# Fitting an antibody to ribosomal protein bL21

A valine ends the target's chain, at a site it shares with several acidic side chains and a lysine. The target is large ribosomal subunit protein bL21 from the FCB group of bacteria, and the binder is an antibody Fv.

Target sequence: MYAIIKTGGTQFRVEQGMKLLVPHLAGEEGASHVFEDVLLVAKDDKVVVGHPFIEGIQVSAKIIEQSKGAKVVIFKRKRRKGYQRKTGHRQLQTWVQIEKIAKV

Starting design: VH: QVQLTESGPGLVAPSQSLSITCTVSGFAVTRANIHWVRQPPGKGLEWLVVIGPRGRTKYNSALKSRLSISKDNSKSQVFLKMNSLQTDDTAMYYCARDPTMEYWGQGTTLTVSS VL: DIELTQSPATLSVTPGDSVSLSCRASQSIDDDLHWYQQKSHESPRLLIKYSNLLESGIPSRFSGSGSGTDFTLSINSVETEDFGMYFCQQTYVKPETFGGGTKLEIK

The predicted pose of the binder on its target:
């Protein structure tokens, strides 16, 4: 049994018990989170596809850890000699453990 | 901090309508399923209705003809209406948030009496 | 509708005892069974979700087991704050339903 969820603009294939790194979610470690944007559920050779989302299905998870991803350095160089710009970013990310793909 | 708070009229006469409000904070109603559950004095819990993040509703069929649920996303509020009140509608009314009703409000008492 | 039958109706114990509370469903509900504690004049508090998953912040002396029709909530070494009502709930089909409760009281 698995589902396809959409969170932070990205799709993820999830199964119960799976550990997953997603774009930032608000919440403390141990807090529950619900992924309500479920695109597809597959169980026992049956597939339910949303239009675009399946109503009455949710994927619950537990927040394990809030983290920052690897630093991404954006380097810009203009055609003029000597002009150089360096910008660093870290994307906020969240580790979750998938608890249940469940009817609501 | 996730919080839910119910507010309602307290006392109403039979045959009148109930309107109660669940005000939430610490999350968006567009990101949650919100339930209404009632508990008559000294008795068990009865599930009434759920409203989903995108507005899907499911009612307890025993009460469906008298119930209406709606929400205002900008005010972070969920509204329960119940028509044709009778004395056996006297109960504590709770709103609760998924998953599995992890968060509950403190409840609001409704008394239906002449 | 799915009926949930809780037993016993009342359980009188001394702090330190270990106890088990039963919830039986009128049909199979897989593991879609949840346990709540309710103290006098308070809202229900989620303890166990999906038969055996301990809710965050709930003491590890609470545990759940079962699937299908027969479910158990276990409290290992009851503490004074554990006295109150315990309800089971099914979310397998609508309408969702609750058991009649078990009162855990001091002997």
């Amino acid at each position: 049994m698995y589902a396809i969820i959409k969170t932070g603009g990205t799709q993820f294939r999830v199964e119960q018990g799976m550990k997953l790194l997603v774009p930032h979610l608000a919440g403390e470690e141990g807090a529950s989170h619900v992924f309500e944007d479920v695109l597809l559920v597959a169980k026992d050779d049956k597939v339910v596809v949303g239009h675009p989302f399946i109503e009455g299905i949710q994927v619950s998870a537990k927040i394990i850890e809030q983290s920052k991803g690897a630093k991404v350095v954006i380097f810009k160089r203009k055609r003029r000699k000597g002009y150089q710009r360096k910008t660093g970013h870290r994307q906020l990310q969240t580790w979750v453990q998938i608890e249940k793909i469940a009817k609501v | 901090q996730v919080q839910l708070t119910e507010s309602g009229p307290g006392l109403v006469a039979p045959s009148q309508s109930l309107s109660i409000t669940c005000t939430v904070s610490g999350f968006a109603v567009t990101r949650a399923n919100i339930h209404w559950v009632r508990q008559p004095p000294g008795k068990g819990l009865e599930w009434l209705v759920v409203i989903g993040p995108r507005g899907r509703t499911k009612y307890n069929s025993a009460l469906k003809s008298r119930l209406s649920i709606s929400k205002d996303n900008s005010k972070s509020q969920v509204f329960l209406k119940m028509n044709s009140l009778q004395t056996d509608d006297t109960a504590m009314y709770y709103c609760a948030r998924d998953p599995t009703m992890e968060y509950w409000g403190q409840g609001t008492t409704l008394t239906v009496s002449s | 509708d799915i009926e949930l039958t809780q037993s016993p109706a009342t359980l009188s114990v001394t702090p330190g005892d270990s106890v088990s509370l039963s919830c039986r469903a009128s049909q199979s509900i897989d593991d879609d069974l949840h346990w709540y504690q309710q103290k006098s004049h308070e809202s229900p508090r989620l303890l166990i979700k999906y038969s055996n998953l301990l809710e965050s912040g709930i003491p590890s002396r609470f545990s759940g087991s079962g699937s299908g029709t027969d479910f158990t909530l276990s409290i290992n070494s009851v503490e004074t704050e554990d006295f109150g009502m315990y309800f089971c709930q099914q979310t397998y089909v609508k309408p969702e339903t609750f058991g009649g409760g078990t009162k855990l009281e001091i002997k």

HC and LC mark the binder's heavy and light chain residues, numbered sequentially along each chain. Nothing here is measured in a lab: every structure and every verdict comes from computational prediction.

At the start, the second HC binding loop, CDR-H2, lies against target Glu36, Asp37, Phe53, Glu55, Gly56 and Val104. CDR-H3 meets target Ser32 and Val34, while the LC reaches target Gly30, Glu99 and Lys100. Each step mutates the running best and is compared with it.

## Step 1

Which direction does predicted binding move with HC glycine 52 to threonine, proline 53 to glycine and arginine 56 to tyrosine?

Result: Upward, and all three mutations enter the running best. HC Thr52 hydrogen-bonds to target Glu36 and rests against Val104, where glycine had no steady contact. HC Gly53 replaces proline's packing with a backbone hydrogen bond to target Glu36. HC Tyr56 covers target Glu55 and Gly56 as arginine did, but lies against Val104 instead of bonding to its backbone. A closer grip on target Glu36 may outweigh losses such as the HC Arg54 salt bridge to target Glu55, though no mutation can be credited alone.

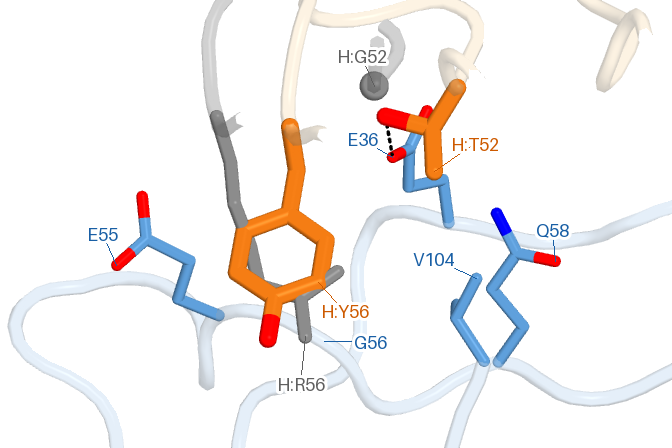
HC arginine 56 to tyrosine and glycine 52 to threonine, with old side chains gray, new ones orange, and target residues including Glu36, Glu55 and Val104 blue. Dashes in these pictures mark polar contacts in a single prediction; some don't hold up in repeat predictions, and the text doesn't count them.

## Step 2

Claim: HC arginine 31 to aspartate gives a better predicted binder than the running best. Agree or disagree?

Result: Disagree; it is about equal, so arginine stays. In the running best, HC Arg31 only grazes target Val34, as does aspartate. So little contact may explain why reversing the charge is tolerated.

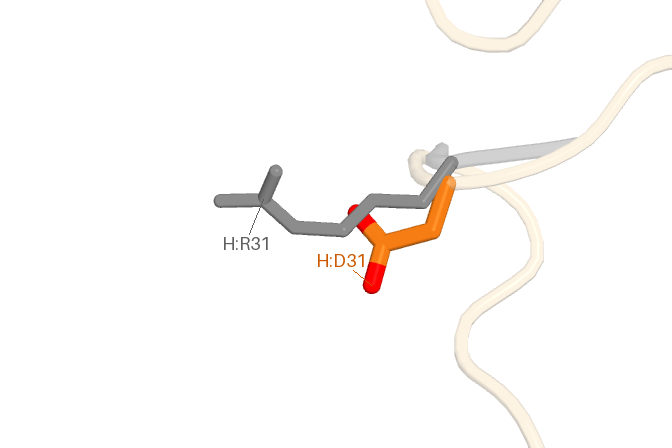
HC arginine 31 to aspartate, with no target residue near enough to draw.

## Step 3

Would you expect HC asparagine 33 to leucine and LC tyrosine 50 to lysine to help the binder engage?

Result: No, predicted engagement falls sharply, and both are dropped. HC Leu33 leans on target Val34, but its side chain cannot make asparagine's hydrogen bond to target Gln58. LC Tyr50 bonds to target Ser60 and lies across Glu99 and Lys100, whereas lysine scarcely reaches the like-charged Lys100. Nearby LC salt bridges also disappear. Either mutation could be responsible.

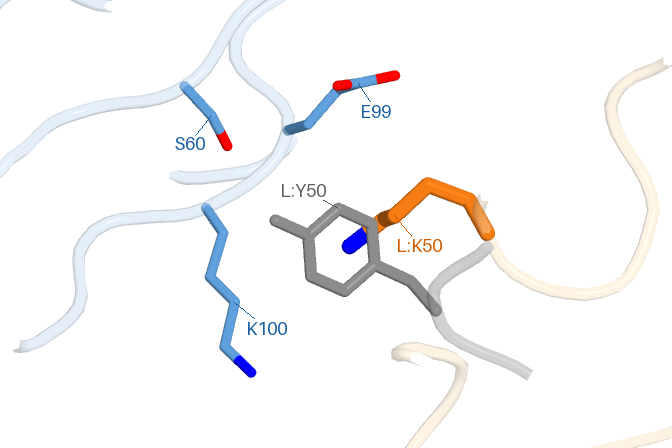
LC tyrosine 50 to lysine beside target Ser60, Glu99 and Lys100.

## Step 4

If we introduce HC arginine 31 to glutamate, should we expect improvement?

Result: No, expect no meaningful change; the running best stands. Glutamate, like arginine and aspartate, merely brushes target Val34, again suggesting indifference to charge here.

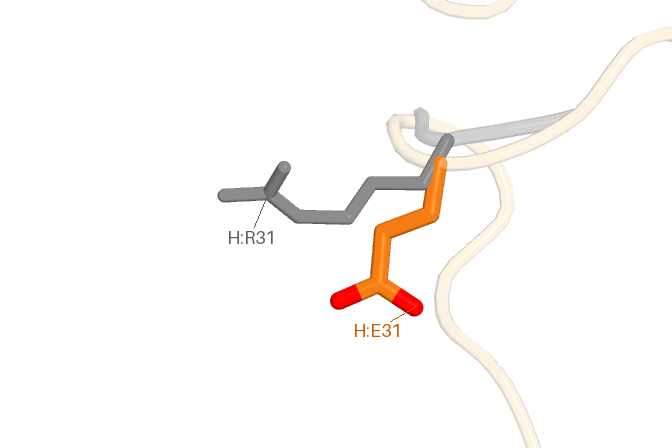
HC arginine 31 to glutamate, with no target residue within drawing range.

## Step 5

Which way does predicted binding move with HC threonine 52 to arginine, LC tyrosine 50 to glutamate and LC serine 56 to leucine?

Result: Steeply downward, and none is kept. The original residues meet target Glu36 and Val104 (HC Thr52), Ser60, Glu99 and Lys100 (LC Tyr50), and Gly30 (LC Ser56). The variant cannot be placed reliably on the target, so its contacts offer no explanation.

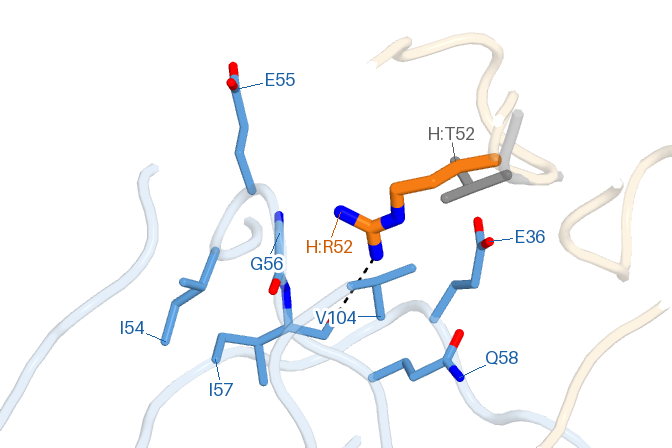
HC threonine 52 to arginine near target Glu36, Gln58 and Val104.

## Step 6

Claim: HC arginine 97 to histidine with LC leucine 53 to lysine improves predicted binding. Agree or disagree?

Result: Disagree; it is about level, and neither is adopted. HC His97 loses arginine's faint touch on target Ser32. LC Leu53 sits against target Glu99, but lysine hardly reaches it, so the opposite charges yield no salt bridge.

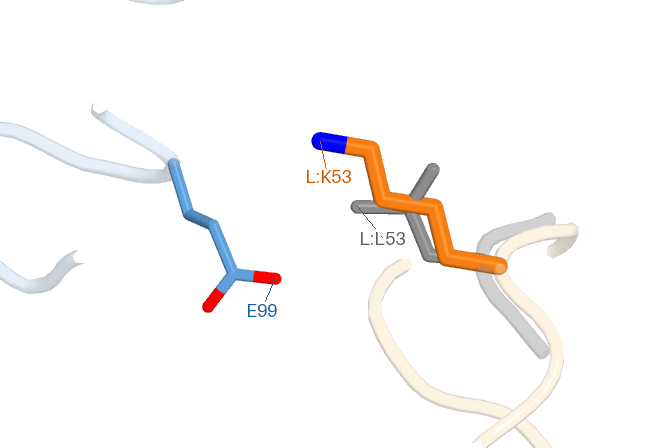
LC leucine 53 to lysine beside target Glu99.

## Step 7

Would you expect LC aspartate 31 to glutamate to help engagement?

Result: No, modelled engagement seems unaffected, and aspartate stays. The longer side chain loses the salt bridge to target Lys100. LC Asp32 also pairs with that lysine, which may cushion the loss.

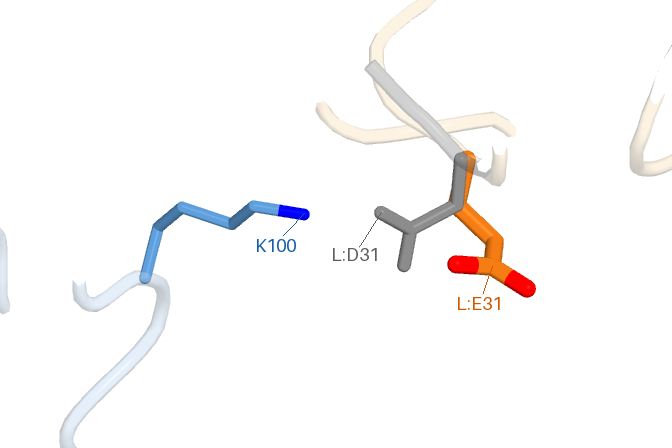
LC aspartate 31 to glutamate beside target Lys100.

## Step 8

If we introduce HC asparagine 33 to glutamine, HC tyrosine 56 to lysine and LC serine 56 to leucine, should the binder improve?

Result: No, expect a large decline; all are discarded. The mutations replace the hydrogen-bond partners of target Gln58 and Gly30, plus the ring covering target Glu55, Gly56 and Val104. No trustworthy arrangement of the complex emerges, leaving the cause unresolved.

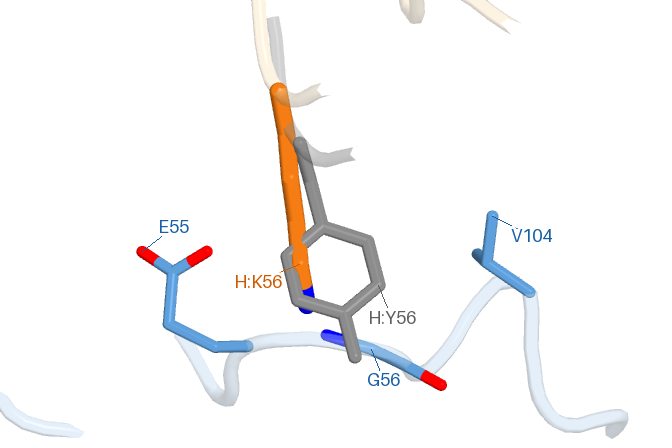
HC tyrosine 56 to lysine near target Glu55, Gly56 and Val104.

## Step 9

Which direction does computed binding move with HC tyrosine 56 to arginine and LC serine 56 to aspartate?

Result: Far downward, so the running best holds. HC Arg56 forms a salt bridge with target Glu55 but lacks tyrosine's contact with Gly56 and Val104. LC Asp56 leaves target Gly30 for a salt bridge with Lys62. Meanwhile HC Thr52 loses target Val104, and LC Tyr50 loses target Ser60 and Glu99. The new charge pairs apparently cannot repay the lost fit.

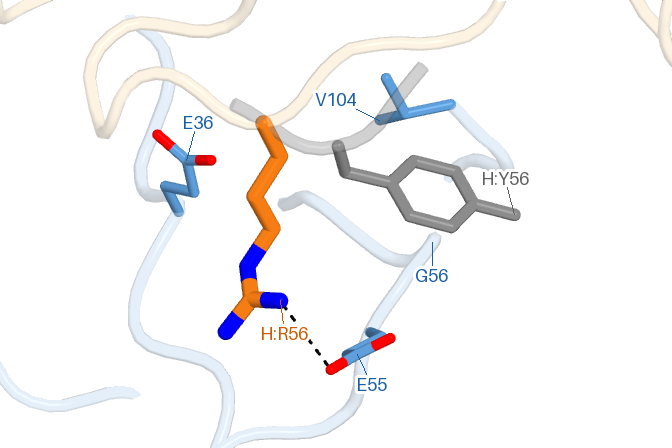
HC tyrosine 56 to arginine near target Glu36, Glu55, Gly56 and Val104.

## Step 10

Claim: HC glutamate 102 to aspartate gives a better predicted binder. Agree or disagree?

Result: Agree, it is predicted to bind better and becomes the running best. Both acids hydrogen-bond to target Ser32. With the shorter one, HC Arg97 also bonds to that serine, while LC Lys49 leaves it and settles against target Glu99. Removing one methylene may let these neighbours arrange themselves more favorably.

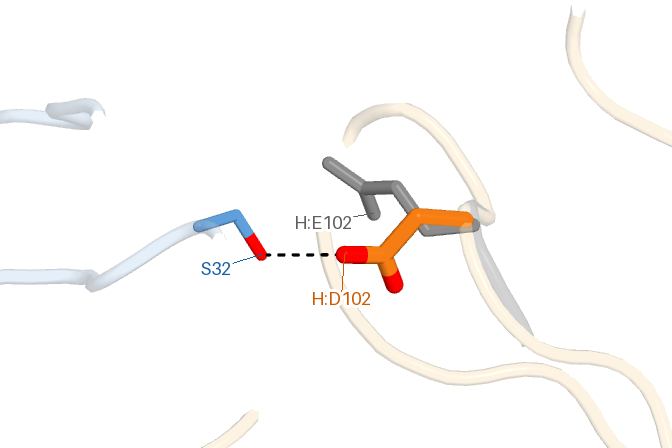
HC glutamate 102 to aspartate beside target Ser32.

## Step 11

Would you expect HC asparagine 33 to serine and HC arginine 97 to serine to help engagement?

Result: No, they are predicted to hinder it greatly, and neither is retained. HC Ser33 only skims target Glu36 and Gln58, losing the hydrogen bond to the latter, and HC Ser97 loses arginine's bond to target Ser32. Serine is polar but probably too short for these gaps. The two effects cannot be separated.

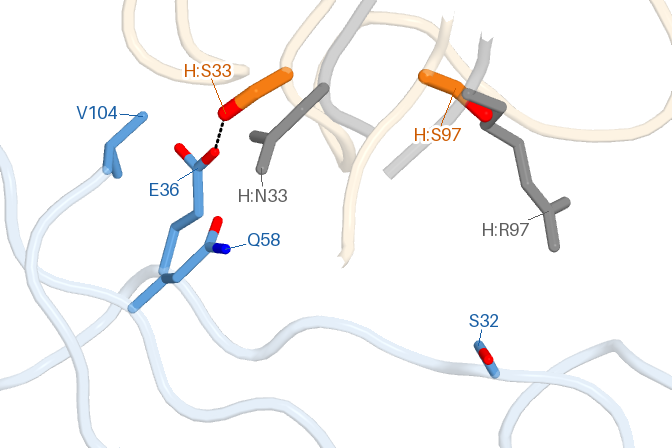
HC asparagine 33 and arginine 97, each to serine, with target Ser32, Glu36, Gln58 and Val104.

## Step 12

If we introduce HC arginine 31 to glutamate and HC aspartate 98 to glutamine, should we expect improvement?

Result: Yes, improvement is expected, and both join the running best. HC position 31 still just grazes target Val34. HC Asp98 bonds to target Ser32 and presses on Val34, whereas glutamine lightly touches these and His33. The contacts do not explain the gain. Step 4 hints that glutamine contributes more, but it tests HC Glu31 in an earlier design.

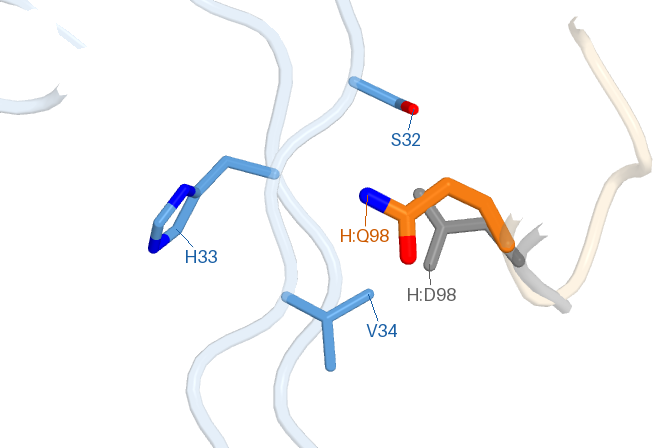
HC aspartate 98 to glutamine near target Ser32, His33 and Val34.

## Step 13

Which way does predicted binding move with HC threonine 52 to isoleucine, HC tyrosine 56 to arginine and LC serine 56 to alanine?

Result: Sharply downward, and none carries forward. HC Ile52 lacks threonine's hydroxyl, and both it and HC Gly53 lose their hydrogen bonds to target Glu36. HC Arg56 again trades broad packing for a salt bridge with target Glu55. LC Ala56 keeps serine's contact with target Gly30, making the HC mutations the likelier cause.

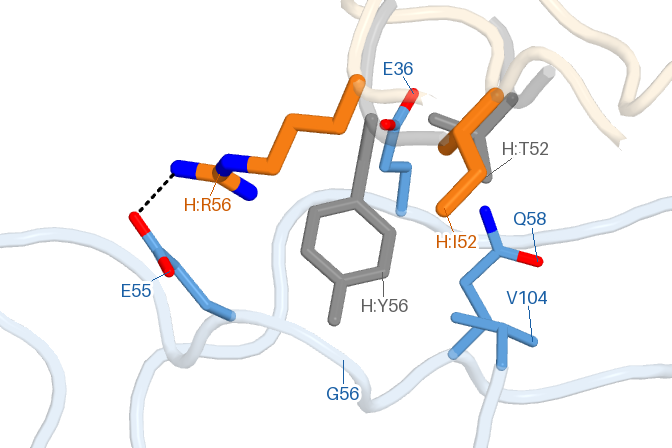
HC tyrosine 56 to arginine and threonine 52 to isoleucine near target Glu36, Glu55 and Val104.

## Step 14

Claim: HC arginine 54 to histidine beats the running best in predicted binding. Agree or disagree?

Result: Disagree; it is about equal, and arginine remains. Histidine preserves the backbone hydrogen bond and packing at target Glu36, swaps the Asp37 salt bridge for a hydrogen bond, and loses Phe53. The preserved contacts may matter more than the charge.

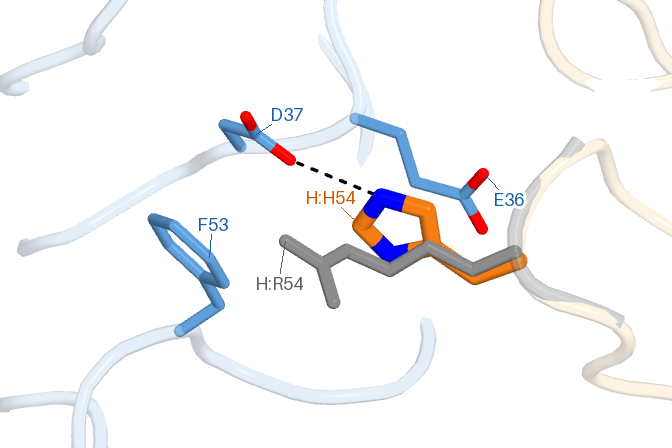
HC arginine 54 to histidine near target Glu36, Asp37 and Phe53.

## Step 15

Would you expect LC asparagine 52 to serine, threonine 91 to serine and lysine 94 to serine to help engagement?

Result: No, predicted engagement seems unaffected, and the running best is unchanged. LC positions 52 and 91 have no lasting target contact before or after. LC Ser94 loses lysine's hydrogen bond to the target Val104 backbone, which appears dispensable.

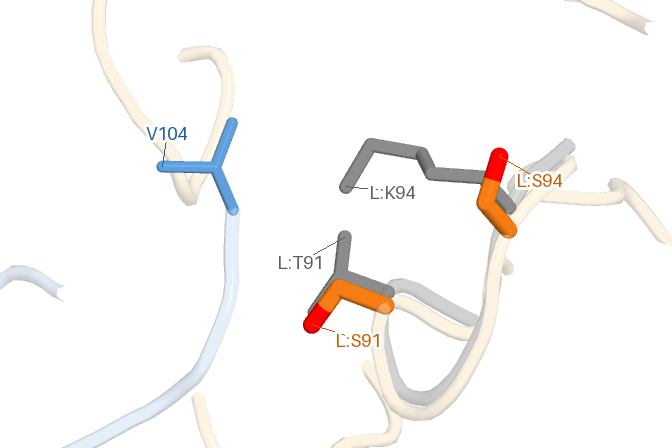
LC lysine 94 and threonine 91, each to serine, with target Val104.

## Step 16

If we introduce LC aspartate 30 to glutamate, should the binder improve?

Result: No, expect little change; aspartate is kept. Its salt bridge with target Lys100 fades to a glancing contact with glutamate. As in step 7, neighbouring aspartates may compensate.

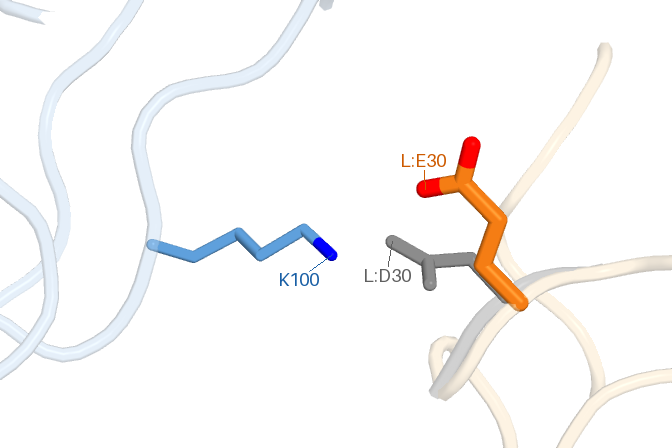
LC aspartate 30 to glutamate beside target Lys100.

## What the predictions favor

The overall best design comes from step 12: VH: QVQLTESGPGLVAPSQSLSITCTVSGFAVTEANIHWVRQPPGKGLEWLVVITGRGYTKYNSALKSRLSISKDNSKSQVFLKMNSLQTDDTAMYYCARQPTMDYWGQGTTLTVSS VL: DIELTQSPATLSVTPGDSVSLSCRASQSIDDDLHWYQQKSHESPRLLIKYSNLLESGIPSRFSGSGSGTDFTLSINSVETEDFGMYFCQQTYVKPETFGGGTKLEIK

It carries HC Glu31, Thr52, Gly53, Tyr56, Gln98 and Asp102. It is predicted to bind far better than the start, with a confidently modelled interface.

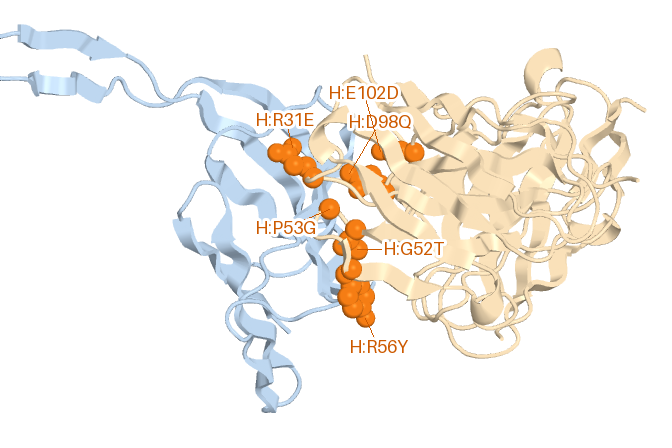
The whole final complex, with the target pale blue, the binder pale orange and side chains that differ from the start as orange spheres.

The predictions favor a CDR-H2 fitted around target Glu36 and Val104: a small hydroxyl-bearing side chain at HC 52, backbone hydrogen bonds from HC Gly53 and position 54, and an aromatic ring at HC 56. They also favor keeping HC Asn33 opposite target Gln58 and LC Tyr50 across target Glu99 and Lys100. All these side-chain preferences are inferred from combined mutations. The one isolated gain is the shorter acid at HC 102, beside target Ser32.

LC aspartates 30 to 32 surround target Lys100, although either of the first two can become glutamate at little predicted cost. HC 31 tolerates either charge, and HC 54 accepts histidine.

The predictions argue against trading either interface tyrosine for a charged residue, even when a salt bridge forms. Replacing HC Asn33, HC Thr52 or LC Ser56 also accompanies large declines, though always alongside other mutations. On this acidic site, close packing and well-placed hydrogen bonds appear to count for more than added positive charge.